Student: The target is glutaredoxin from Candidatus Woesearchaeota: MTLITLYTTKGCTKCPAAKKLCREVAEETGSGYEEVDLEEHMIEALQRQIASAPTIVINREVAFRSVVPTKQELMSKIKELSR

The starting nanobody, numbered sequentially, is: DVQLVESGGGLVQAGGSLRLSCAASGFTFRYEMMYWGRQAPGKGREWVSGIGTSGSITAYASSVKGRFTISRDNAKNTLYLQMNNLKPEDTALYYCVKFDGDDDDDDDDDGDDGYWGQGTQVTVSS

Computed backbone of the complex, before any changes:
Amino acid sequence: MTLITLYTTKGCTKCPAAKKLCREVAEETGSGYEEVDLEEHMIEALQRQIASAPTIVINREVAFRSVVPTKQELMSKIKELSR
Amino acid sequence: DVQLVESGGGLVQAGGSLRLSCAASGFTFRYEMMYWGRQAPGKGREWVSGIGTSGSITAYASSVKGRFTISRDNAKNTLYLQMNNLKPEDTALYYCVKFDGDDDDDDDDDGDDGYWGQGTQVTVSS
Repeated sequence: MTLITLYTTKGCTKCPAAKKLCREVAEETGSGYEEVDLEEHMIEALQRQIASAPTIVINREVAFRSVVPTKQELMSKIKELSR
Repeated sequence: DVQLVESGGGLVQAGGSLRLSCAASGFTFRYEMMYWGRQAPGKGREWVSGIGTSGSITAYASSVKGRFTISRDNAKNTLYLQMNNLKPEDTALYYCVKFDGDDDDDDDDDGDDGYWGQGTQVTVSS
């Protein structure tokens, strides 16, 4: 099962769009979805070398940093990383 | 215009200490997570430490945990890194980094996490 983790912050202007996209794609692909606030989980984020938002992690791999991909790009990346 | 000016670098013997400072302007400092990054010669950029908006939440790379302490003074718009028990492998250009959550950033290159200052050189001799 694939898990989409979206790292966000409260002041992130791109993050509402990223949340909408990730929720939609998770539903369509049957993937798990979680949102992680970067400041509240800063130790975890730094260990994964995440210092930007929005950042999309698929399973354990950082797939997109500081961007909101297109739906097609995100779905393609999930397919690539699920195998 | 975001400006990050690092200072406090220098040449120090192994086991020594340095305190880096970063003067920040062009944004509301107390609303932003801040980081220190570094780049050794011939290597990629590496995250060193991060600090939350109030200074109460901090994080460190495993290679520096227990030796480095990040802090901030929101009244002075200043970020700090106290570096103790320095090792030759800590030799690098150290950068103050503002978190990248600002939509004013027109540079969407996938390699840019945050706004990086000009850096201050730290050289640790054995």

Tutor: All structures and effects on binding here are model predictions, with no experiment behind them.

Student: The first design has G52R in the binder's CDR2, where glycine grazes the target's E39 and M42. Is that predicted to be neutral for binding?

Tutor: No, detrimental. The model no longer places the binder with confidence, perhaps because there is no room for arginine. We keep the starting design as the template.

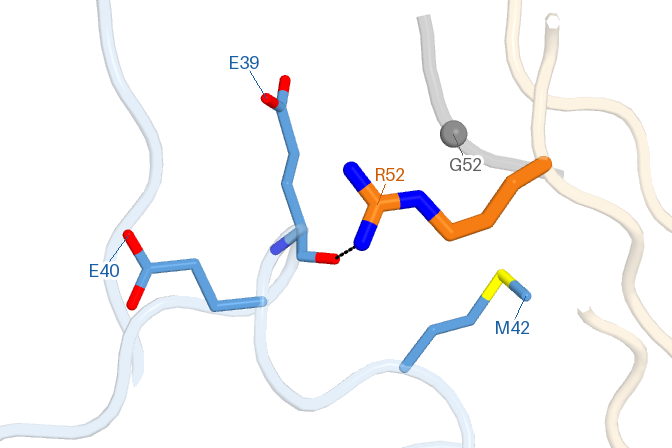
G52R near the target's E39, E40 and M42, with the old side chain gray, the new one orange and target residues blue. Here and below, any dashes link polar atoms that lie close in one sampled model; the text follows the consensus of the predictions, so the two can differ.

Student: In CDR3, F99 rests against the target's T9, L38, A51, S52 and A53. How does F99R affect the computed favourability of binding?

Tutor: It is essentially unaffected, so the template stays. Arginine only brushes A51 and S52, and the binder's D100 loses its backbone hydrogen bond to the target's A53. The binder's W47 gains one to the target's Q49, which may partly compensate.

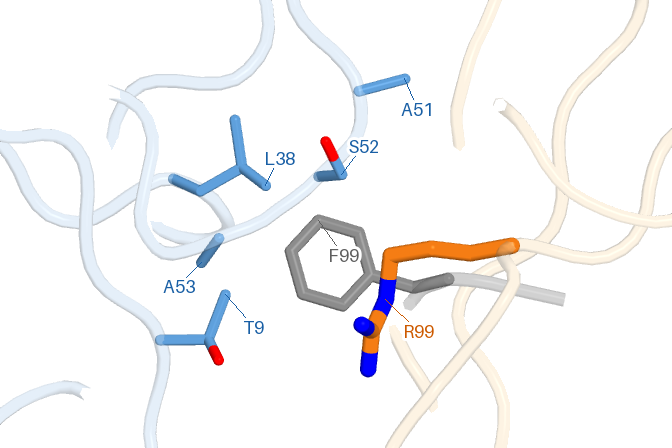
F99R with the target's T9, L38 and A51 to A53.

Student: Should I expect T58N to leave binding intact, or change it? This CDR2 threonine hardly reaches the target's I43.

Tutor: Expect it to stay intact. Asparagine makes no lasting contact, and there was probably little to lose. We don't keep it.

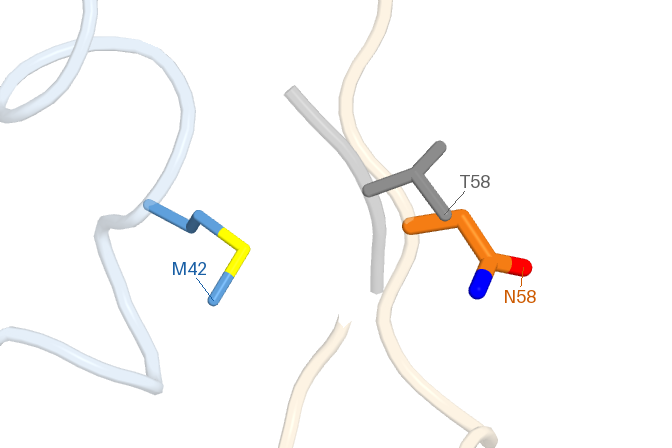
T58N near the target's M42.

Student: D113 in CDR3 hydrogen-bonds to the target's S52 and forms a salt bridge with R65. Is D113F neutral in the model?

Tutor: Yes, and the template stands. Phenylalanine lies against the target's Q49 and A51 instead. That packing may offset losing the polar contacts, along with the backbone bond from the binder's D100 to A53.

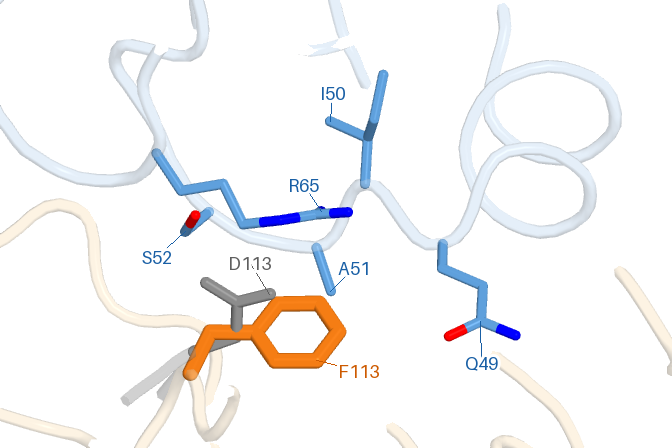
D113F with the target's Q49 to S52 and R65.

Student: Y35 in CDR1 sits against the target's L46 and A51. What does Y35I do to predicted binding?

Tutor: Very little, so tyrosine stays. Isoleucine loses A51 but retains the hydrophobic contact with L46, which seems sufficient in this template.

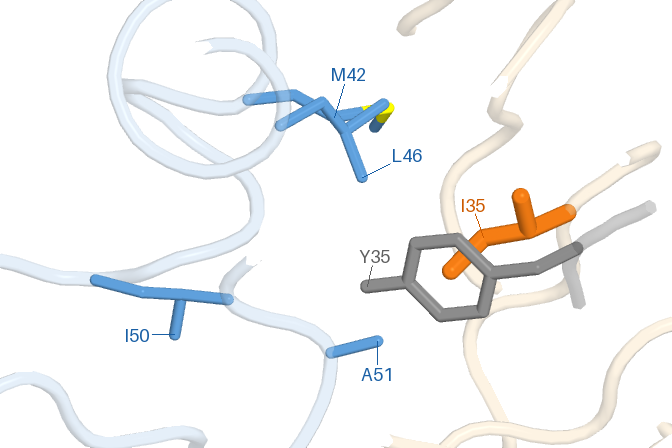
Y35I near the target's L46 and A51.

Student: D100 in CDR3 touches the target's S52 and hydrogen-bonds to S66 and, backbone to backbone, A53. Should I expect D100R to change binding?

Tutor: Yes, the prediction is for the better, and this becomes the template. The backbone now pairs with the target's A51, while the binder's Y35 and W47 both reach the target's I50. Arginine forms no salt bridge, so the benefit may come from the loop settling differently.

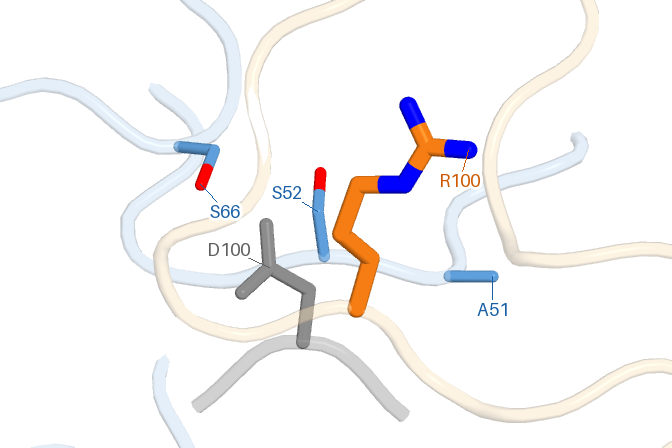
D100R with the target's A51, S52 and S66.

Student: G114 in CDR3 just skims the target's A51. Is G114N computed to be neutral?

Tutor: No, it's detrimental, and we drop it. Asparagine hydrogen-bonds to the A51 backbone, but the binder's R100 loses its own bond there, and both new I50 contacts disappear. One added bond apparently disturbs a better arrangement.

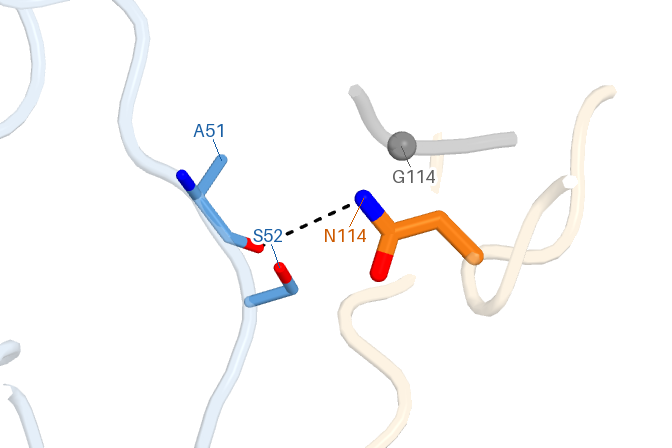
G114N beside the target's A51 and S52.

Student: Next come Y31R in CDR1 and T53R in CDR2. Y31 has no stable target contact, while T53 packs and hydrogen-bonds with the target's E39. How does the modelled favourability of binding respond?

Tutor: It rises greatly, and both mutations enter the template. R53 keeps a backbone bond to E39 and adds a salt bridge, despite lying against the target's positive K10. The binder's F99 also reaches the target's L46, though the I50 contacts go. R31 makes no steady contact, so the salt bridge is a plausible cause, but neither mutation is tested alone.

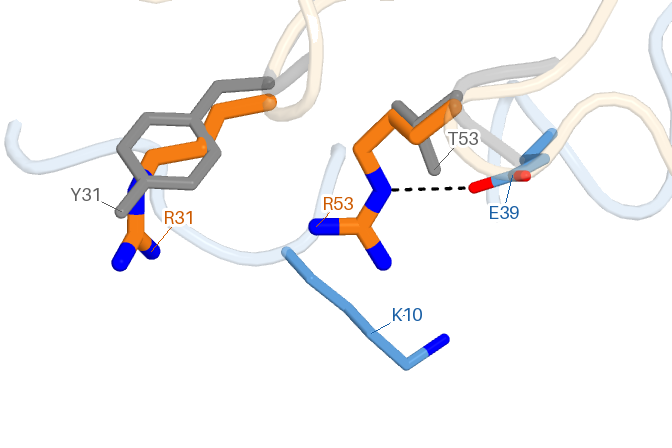
T53R and Y31R, with the target's K10 and E39.

Student: The binder's Y35 still lies against the target's L46 and A51. Would you expect Y35M to leave binding intact?

Tutor: No, I'd expect a change for the worse, so Y35 remains. Methionine holds only L46, and the binder's W47 loses the target's Q47. Isoleucine lost A51 without penalty earlier, so the difference may lie in methionine's flexibility or in the changed template.

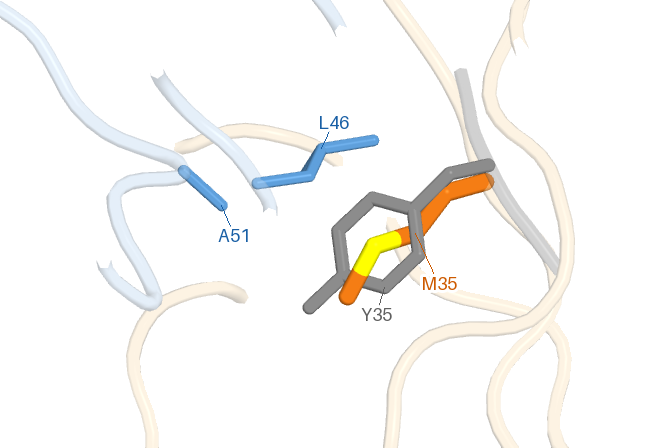
Y35M with the target's L46 and A51.

Student: G101 in CDR3 has only a glancing contact with the target's A53. Is G101L neutral in the predictions?

Tutor: No, it's beneficial, and we carry it forward. Leucine nestles against the target's T9 and A53. The binder's R53 now hydrogen-bonds to T9, its D102 pairs with the A53 backbone, and its D104 forms a salt bridge with the target's K14. Filling this space probably steadies the loop.

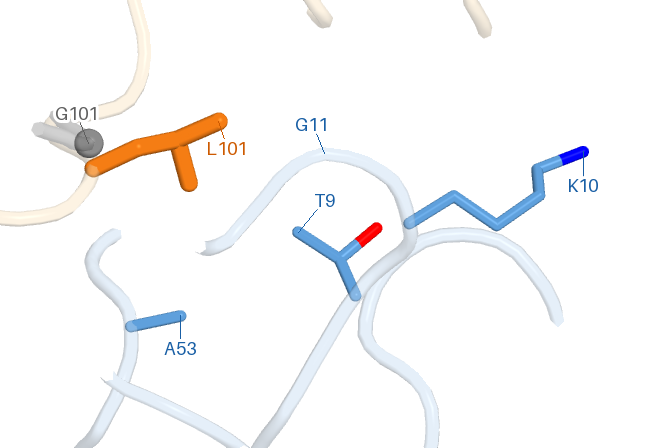
G101L with the target's T9 to G11 and A53.

Student: The binder's F99 now contacts the target's L38, L46 and A51. How does F99Y affect computed binding?

Tutor: It is about the same, and we keep phenylalanine. Tyrosine loses L46 but retains L38 and A51, so the ring seems to serve much the same purpose, with no benefit from the hydroxyl.

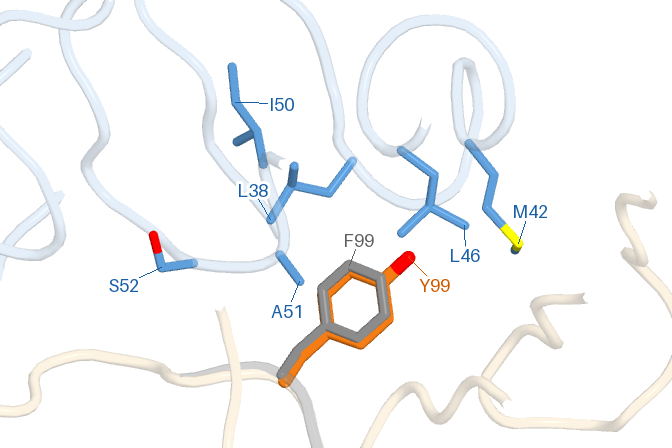
F99Y among the target's L38, M42, L46 and A51.

Student: What should I expect from L101F with G114L? The binder's L101 touches the target's T9 and A53, and its G114 grazes A51.

Tutor: A large predicted change for the worse, so neither is kept. F101 meets the target's T9, G11 and C12, L114 meets S52, and the binder shifts. Its R100 loses the backbone bond to A51, and its F99 loses L46. Crowding is plausible, but either mutation could be responsible.

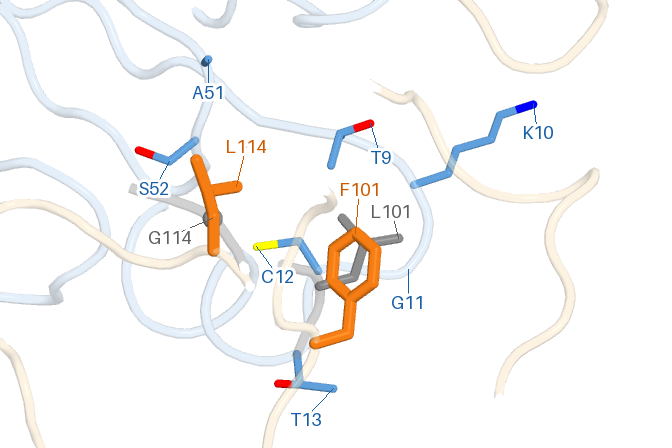
L101F and G114L near the target's T9 to T13, A51 and S52, with the old binder laid onto the new pose.

Student: The binder's R53 hydrogen-bonds to the target's T9, K10 and E39, and has its salt bridge with E39. Its R100 touches S52 and pairs with the backbones of A51 and A53. Is R53Y with R100H neutral in the model?

Tutor: No, it's strongly detrimental, and the template holds. H100 keeps the same contacts, but Y53 lacks the salt bridge and the K10 bond. The binder's D102 also lets go of the target's C12 and T13. That suggests the charge at position 53 matters, though histidine may share the blame.

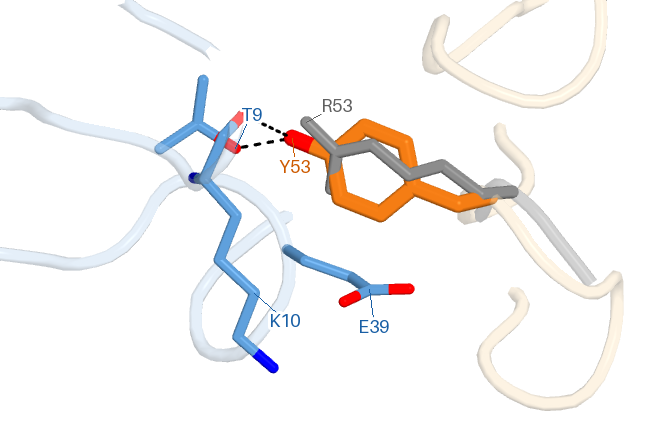
R53Y with the target's T9, K10 and E39.

Student: How does L101I affect the predicted favourability of binding? The binder's leucine sits against the target's T9 and A53.

Tutor: It goes up, giving a new template. Isoleucine keeps both contacts and adds the target's C12, while the binder's M33 reaches T9. Branching closer to the backbone probably fits this spot more snugly.

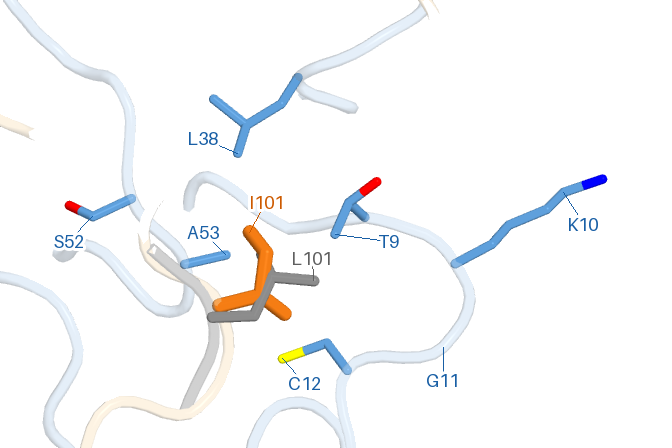
L101I with the target's T9, C12 and A53.

Student: I57 in CDR2 leans on the target's E39. Should I expect I57V to alter binding?

Tutor: No, it is predicted to stay intact. Valine makes the same contact, so the extra carbon seems dispensable. The template is unchanged.

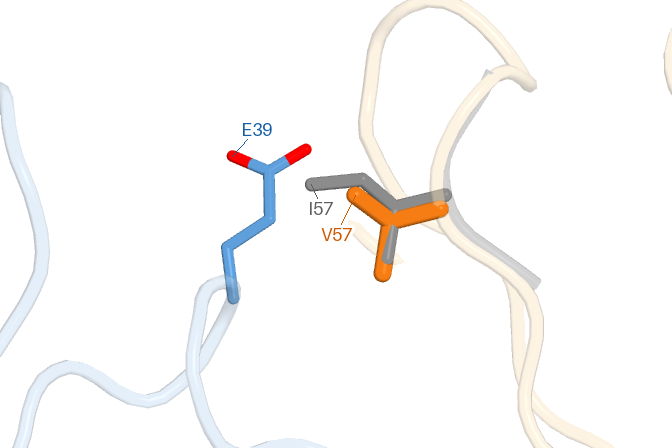
I57V beside the target's E39.

Student: Now Y35I comes with G111Y in CDR3. The binder's Y35 contacts the target's L46 and A51, and its G111 barely meets Q49. Is the pair computed to be neutral?

Tutor: No, detrimental, and we discard both. I35 holds only L46, Y111 merely skims the target's Q49 and R65, and the binder's F99 loses L46. Y35I was neutral in a different template, so we cannot pin this on G111Y.

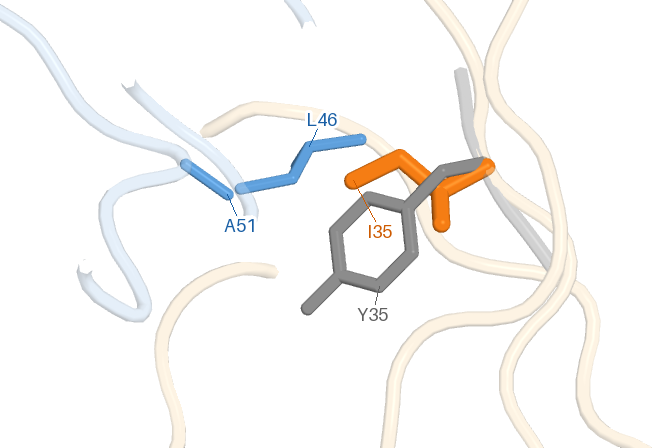
Y35I near the target's L46 and A51.

Student: The binder's F99 lies among the target's L38, M42, L46 and A51. What does F99L do to modelled binding?

Tutor: It weakens sharply, so F99 stays. Leucine retains only L38 and A51, and the binder's M33, Y35 and W47 each lose a contact. The ring may now support the surrounding packing. Tyrosine could supply that too, while arginine was tolerated only in the starting design, where F99 sat differently.

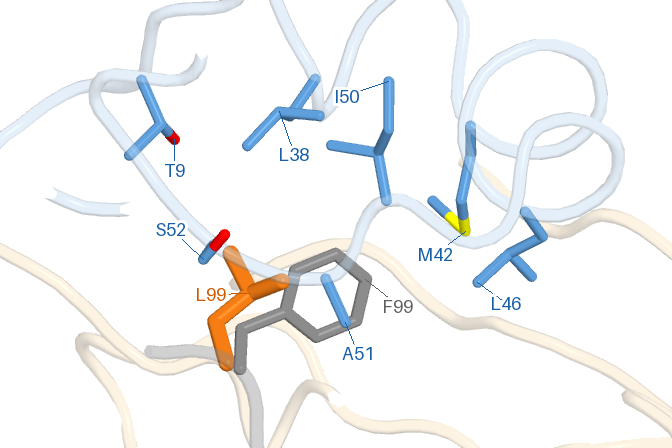
F99L among the target's L38, M42, L46 and A51.

Student: Which design is best overall?

Tutor: The one with Y31R, T53R, D100R and G101I, which has a confidently modelled interface and is predicted to bind far better than the start: DVQLVESGGGLVQAGGSLRLSCAASGFTFRREMMYWGRQAPGKGREWVSGIGRSGSITAYASSVKGRFTISRDNAKNTLYLQMNNLKPEDTALYYCVKFRIDDDDDDDDDGDDGYWGQGTQVTVSS

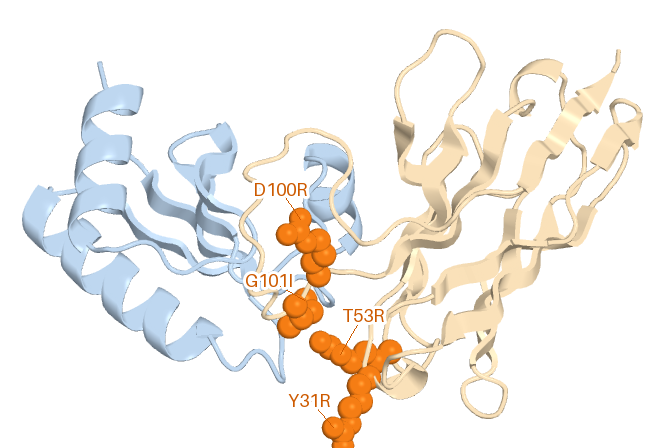
The final complex, with the target pale blue, the binder pale orange and the changed side chains as orange spheres.

Student: So what does this target want from a binder?

Tutor: The predictions favor hydrophobic cover for the target's L38, M42, I43, L46 and A51, supplied by the binder's M33, Y35, W47, A59 and F99. An aromatic ring at 99 and tyrosine at 35 look safest. They also favor arginine at binder position 53, facing the target's E39, and isoleucine at 101, against T9, C12 and A53.

The binder's 100 and 102 pair with the target's backbone at A51 and A53, and arginine does better than aspartate at 100. The binder's D104 and D113 complement the target's K14 and R65, although D113 was replaceable early on. Positions 57 and 58 tolerate the small changes tried.

The predictions argue against replacing the binder's glycines at 52 and 114 with bulkier residues, or using methionine at 35 or leucine at 99. Aromatics at 53 and 101 are suspect too, though each appears only alongside another mutation.